Interviewer: The target is a FAS1 domain-containing protein from Cyanobacteriota.

Target sequence: MAIMRSSKTKQWMVGFASVGAAALLAACGASEPTVETEAGQAPTTTEESATDPMAGGDTMAEGDTVVDVAASDEDFSILVEAIEAADLTETLSASGPVTVFAPTNEAFEALPEGTLDELLLPENQDLLRQVLTYHVLQDEVPAAEVTTGEVPTAAGTPVSIQVDDATGEVMVNEAMVVTPDIQASNGVIHAIDAVILPPGLTL

Starting nanobody: EVQLVESGGGLVQPGRSLTLSCAASGFTFRIVYMGWYRQAPGKQRELVAAIIGVYTLYADSVKGRFTISRDNAKNSIYLQMNSLRPEDTALYYCAAMTDDDMFKRYWGQGTQVTVSS

Here is the predicted structure of the unmutated complex.
Amino acid sequence: MAIMRSSKTKQWMVGFASVGAAALLAACGASEPTVETEAGQAPTTTEESATDPMAGGDTMAEGDTVVDVAASDEDFSILVEAIEAADLTETLSASGPVTVFAPTNEAFEALPEGTLDELLLPENQDLLRQVLTYHVLQDEVPAAEVTTGEVPTAAGTPVSIQVDDATGEVMVNEAMVVTPDIQASNGVIHAIDAVILPPGLTL
Amino acid sequence: EVQLVESGGGLVQPGRSLTLSCAASGFTFRIVYMGWYRQAPGKQRELVAAIIGVYTLYADSVKGRFTISRDNAKNSIYLQMNSLRPEDTALYYCAAMTDDDMFKRYWGQGTQVTVSS
């Protein structure tokens, strides 16, 4: 009999109470006030504004992948540089659904001096890929669905998640989630305040 | 298709040593990761040791007792397991990743290591 293990890792049922389906009401406020009011109205609107697709990308971000969302936020500029150095941009953009624990720039700056520069060396690209994929879960896990326990990562080594039942704070290894549930088209981003490293790796 | 073939498992007494080997073949992309995992009955598979470029990783439970090494000419890795303990009993798997898909891991069929007291 030997196990320290635990046991009761309950496979509880997640309450699907978060059915966000009901909220998408249409507040299409500017519904189309029909302009076909007067059939006698000549085509006075010769300026073809109607031909202009309003989708001019003014604020359209719903097709943005986790990499696109991270790239649009300057607080993740170091992470984006690391993703590009690891040649993971296409892989993360094509993958889904995923969860990314995204270290902020401050989290990277908290690494020991010289550590980031060493990770970004071209000869360390394979190591950088393993560090970055350690921040990735191959499932979309919103903060409300996160539970305490070990969770597999894309790097093949799990992270340890702790959820404080009283405050709802989430820790991933020793990093705290500071901004959860940043949405992307292929998953969700949770900003964290420290870089997490696979166990046994010392930089 | 990538194939990983493990060997070297067996039954040993506590305190003794074993060496596992794993040979990779059938890959067309560069192998960027190779490592050893193990799964004891009723447990989840866990990382034991891995090689990533020039870096090695070890689970805390095996540091100082196990050593991973690589022979690039044979596309092989080895796991030297010293000072074996009953809790090291598990099915040991080789795993590899290639640089075309950093989310896909190839697995061998496993080799059994049994340390009986």

Designer: All structures and effects on binding here are computed predictions, not measurements.

Interviewer: With each chain numbered sequentially, the first trial is Y55D+T56I in the binder's CDR2. Is binding increased, decreased or unchanged?

Designer: Decreased, by prediction. Y55 hydrogen-bonds to target E118 and rests against L127, while T56 only grazes target G200. The variant has no reliable pose, so its contacts are unknown. Aspartate might repel E118, but this trial cannot separate the two mutations.

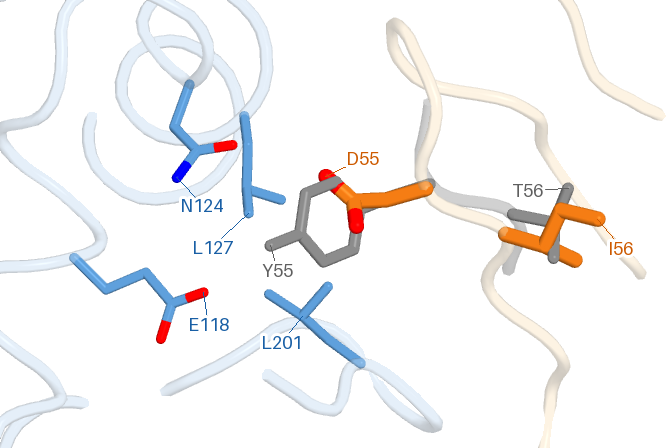
Y55D+T56I near target E118, N124 and L127, with old side chains gray, new ones orange and target residues blue. Here and below, any dashes link polar atoms that lie close in one sampled model; some don't hold up in repeat predictions, and the text doesn't count them.

Interviewer: Would Y55E disrupt binding?

Designer: Yes, predicted binding suffers, and no convincing pose emerges. Glutamate reaches farther than aspartate, but likewise removes the ring lying against target L127 and probably brings negative charge near E118.

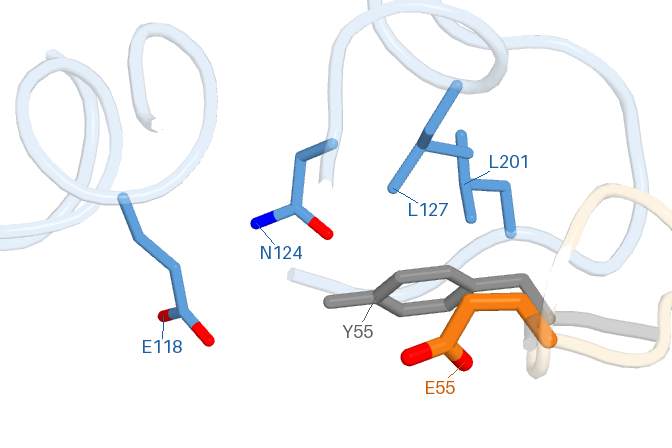
Y55E with target E118, N124, L127 and L201.

Interviewer: With R30Y+Y33L in CDR1, should we expect an improvement?

Designer: No, expect a decline. R30 forms a salt bridge with target D126, despite sitting near the positive R129, and Y33 leans on target Q130. The variant cannot be placed reliably. Losing either the charge pair or the ring at 33 could be responsible.

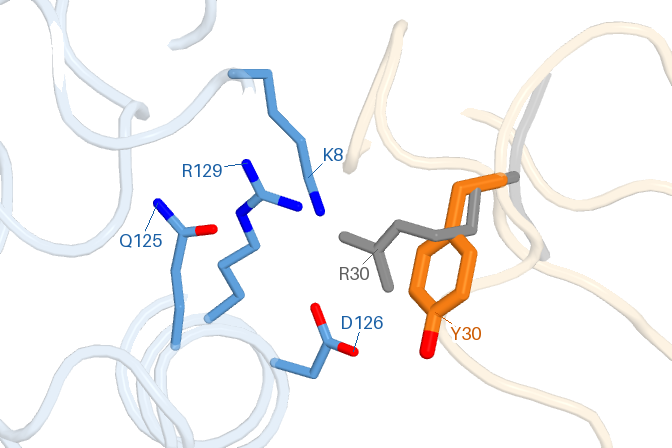
R30Y with target Q125, D126 and R129.

Interviewer: Any binding benefit from F103N in CDR3?

Designer: None, it's a predicted liability. F103 nestles among target T91, L92, S95, T133, V136, Q138 and A154, and its backbone hydrogen-bonds to Q138. The new pose is uncertain, but small, polar asparagine probably cannot fill this partly hydrophobic pocket.

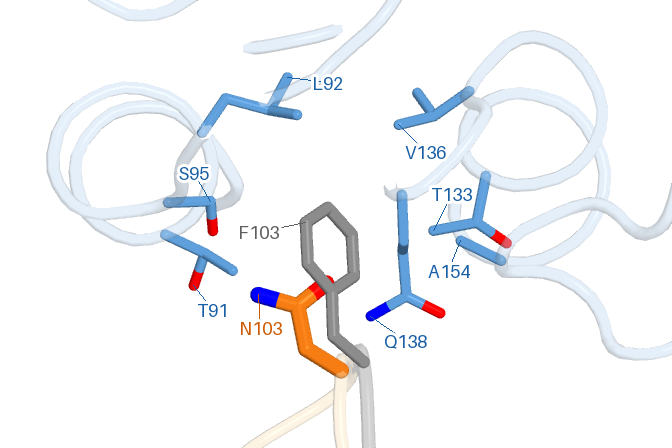
F103N laid onto the parent pose, among target T91, L92, V136 and Q138.

Interviewer: Would Y55L bind more weakly than the parent sequence, our best so far, or more strongly?

Designer: More weakly, the prediction suggests, with no dependable pose. Leucine adds no charge, so repulsion from target E118 cannot explain every loss here. Tyrosine's ring, its hydroxyl or both seem to matter.

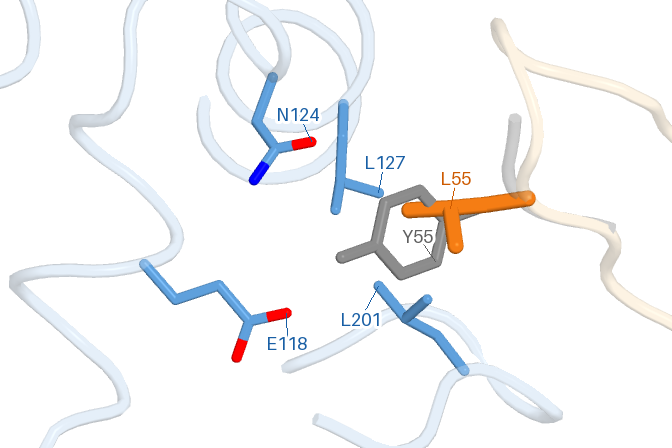
Y55L laid onto the parent pose, beside target E118, N124 and L127.

Interviewer: How would you classify the effect of L57W in CDR2?

Designer: Predicted binding decreases. L57 only brushes target P198 and P199, and the variant's placement is unresolved. Tryptophan may be too bulky, but those light contacts don't explain the result.

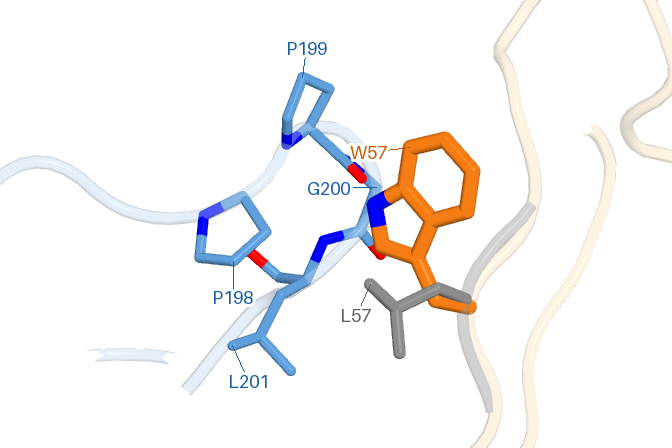
L57W laid onto the parent pose, beside target P198 through L201.

Interviewer: Would F103H disrupt binding?

Designer: Yes, modelled binding is disrupted, leaving no trustworthy pose. Histidine keeps an aromatic ring but is smaller and more polar. Together with F103N, this suggests that the pocket around target L92 and V136 needs hydrophobic bulk.

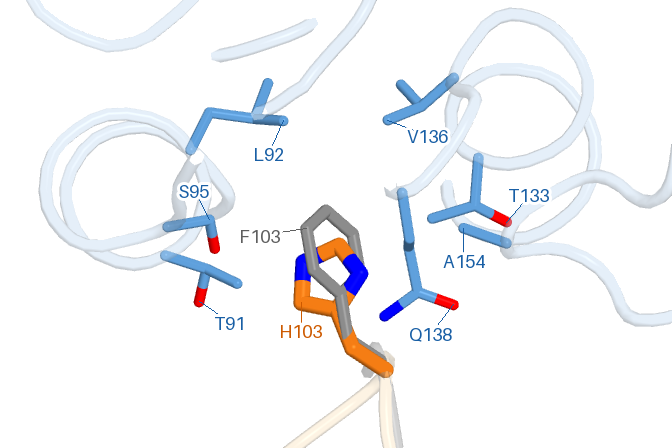
F103H laid onto the parent pose, among target L92, T133, V136 and A154.

Interviewer: Should we expect V32N+F103N to improve the binder?

Designer: No, a decline is expected. V32 in CDR1 touches target D126, and neither asparagine can be positioned with confidence. Since F103N is unfavorable alone, we learn little about V32N, except that it doesn't rescue the loss.

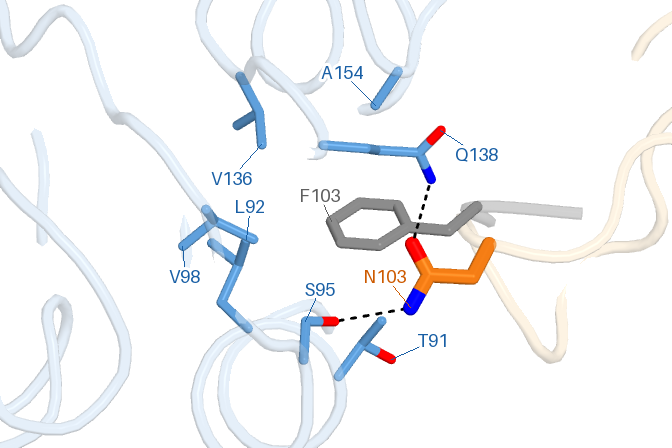
F103N with target T91, L92, V98 and V136.

Interviewer: Does Y33M offer any benefit?

Designer: No predicted benefit, and no harm. Tyrosine lies against target Q130, which methionine hardly reaches. The pose shifts, and binder Y55 gains a hydrogen bond to target N124, possibly compensating. The starting design remains the parent sequence.

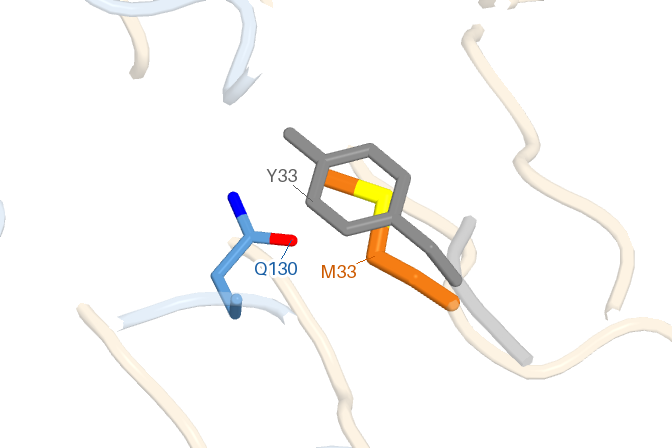
Y33M beside target Q130.

Interviewer: Would Y55M make binding weaker or stronger?

Designer: Weaker, according to the prediction, with no settled pose. Methionine is long and flexible, yet offers neither a flat ring for target L127 nor a hydroxyl for E118. Every replacement tried at 55 lacks that combination, which may be why they all fall behind.

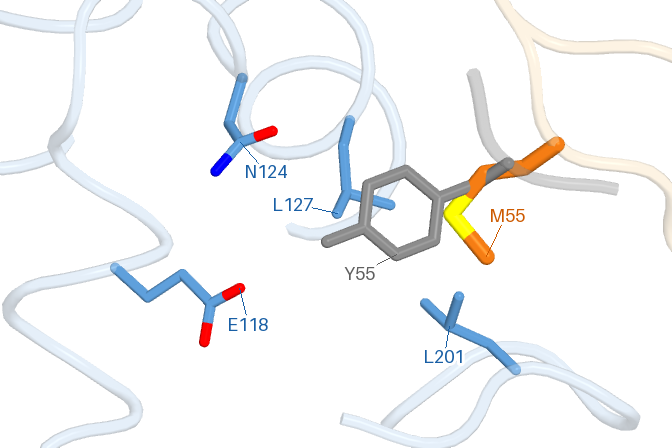
Y55M with target E118, N124, L127 and L201.

Interviewer: Does V32F leave binding increased, decreased or unchanged?

Designer: Increased, as computed. Valine contacts target D126, whereas phenylalanine reaches both D126 and R129. Binder D99 also gains a salt bridge with R129. The larger ring plausibly covers more of this helix and helps position the arginine for pairing. V32F joins the parent sequence.

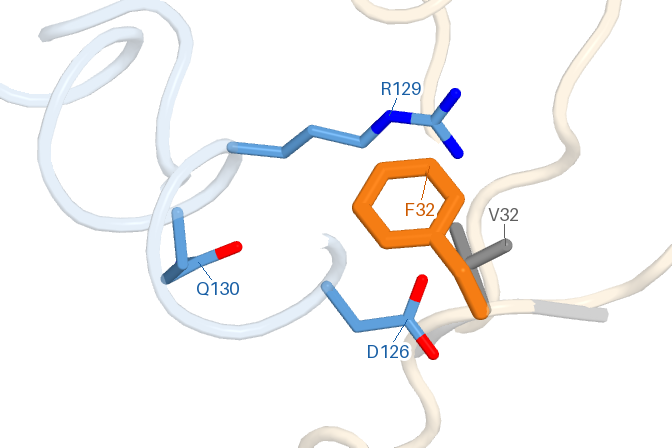
V32F with target D126, R129 and Q130.

Interviewer: Would M97R+M102I in CDR3 disrupt binding?

Designer: No, it greatly enhances predicted binding. M97 only skims target Q130 and A154, while R97 hydrogen-bonds to Q130 and T133. Arginine's long reach and hydrogen-bond donors suit those polar side chains. I102 keeps methionine's contacts with target L88 and R129, using a less flexible side chain. The new bonds are a plausible explanation, but neither mutation is tested alone. Both are carried forward.

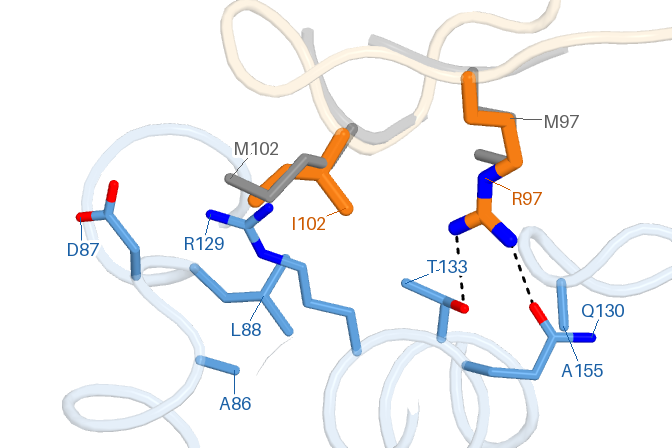
M97R+M102I with target L88, R129, Q130 and T133.

Interviewer: If we introduce R30I+L57V, should the binder improve?

Designer: No, expect a steep decline. I30 loses arginine's salt bridge to target D126 and finds no lasting contact. V57 still meets target G200 and L201, as L57 does in the current parent sequence. Elsewhere, binder D99 loses its bridge to target R129, framework L47 leaves target T157, and F103 loses touch with target T133. The missing charge at 30 may loosen the wider interface, though L57V could contribute. Neither is kept.

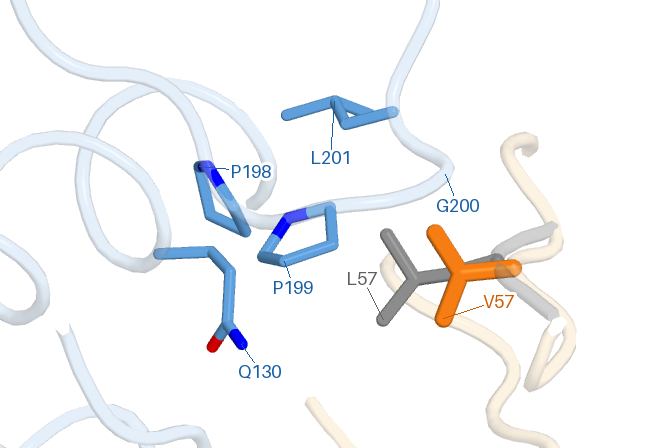
L57V with target Q130 and P198 through L201.

Interviewer: Any binding benefit from R105F in CDR3?

Designer: Yes, a predicted benefit. R105 hydrogen-bonds to the backbone of target A154 and A155, whereas F105 lies against A155 and G156. Such small residues plausibly leave a surface that suits a flat ring. Binder R97 also picks up a hydrogen bond to the A154 backbone, perhaps taking over part of R105's role. R105F enters the parent sequence.

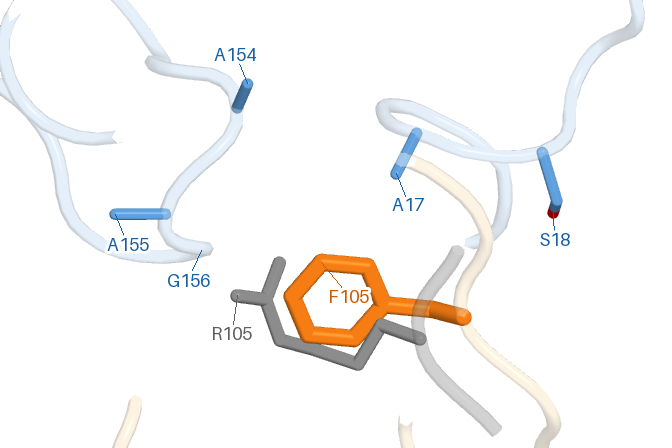
R105F with target A154, A155 and G156.

Interviewer: Would I52K+K104A bind more weakly than the parent sequence, or more strongly?

Designer: Far more weakly, by prediction, and without a credible pose. I52 in CDR2 sits against target D126 and Q130, while K104 in CDR3 has no persistent target contact. Lysine at 52 could in principle pair with D126, but burying its charge may cost more than it returns. K104A might also alter the loop's shape, so the cause stays open. The parent sequence stands.

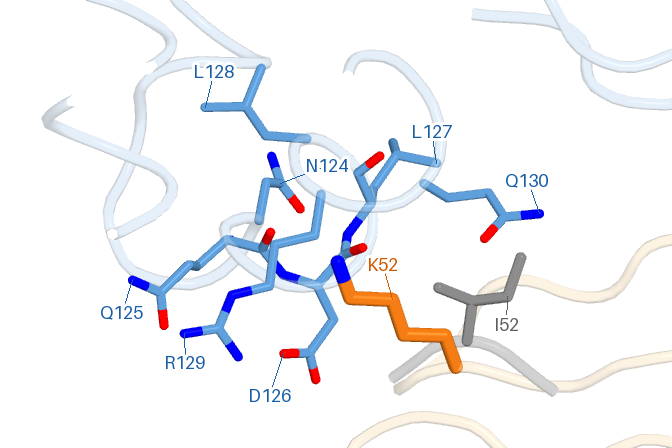
I52K laid onto the parent pose, beside target D126, L127, R129 and Q130.

Interviewer: Which design ranks best overall?

Designer: The one carrying V32F+M97R+M102I+R105F. Its predicted binding is far better than the starting design's, and its interface is modelled with confidence.

Final sequence: EVQLVESGGGLVQPGRSLTLSCAASGFTFRIFYMGWYRQAPGKQRELVAAIIGVYTLYADSVKGRFTISRDNAKNSIYLQMNSLRPEDTALYYCAARTDDDIFKFYWGQGTQVTVSS

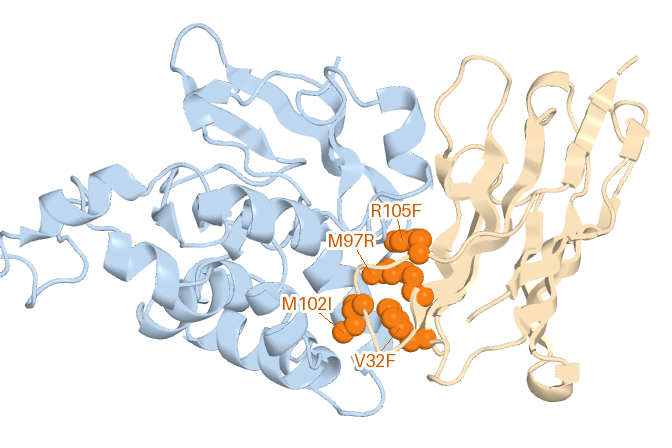
The whole final complex, with the target pale blue, the binder pale orange and side chains that differ from the start as orange spheres.

Interviewer: What does this target want from a binder?

Designer: The predictions favor aromatic packing supported by well-placed polar contacts. Phenylalanine suits binder position 103 in the pocket around target L92 and V136, position 32 against D126 and R129, and position 105 over A155 and G156. Position 55 favors tyrosine, which in the final design rests on target L127 and hydrogen-bonds to N124.

Along the target helix, the favored design pairs binder R30 with D126, D99 with R129, and R97 with Q130 and T133. Binder I52 and I102 add nonpolar packing. The evidence for 30, 52, 97 and 102 comes from paired mutations, and that for 99 from contacts alone. Position 33 accepts tyrosine or methionine.

The predictions argue against smaller polar residues at 103, acidic or aliphatic ones at 55, and tryptophan at 57. More tentatively, they disfavor removing the positive charge at 30 or adding one at 52.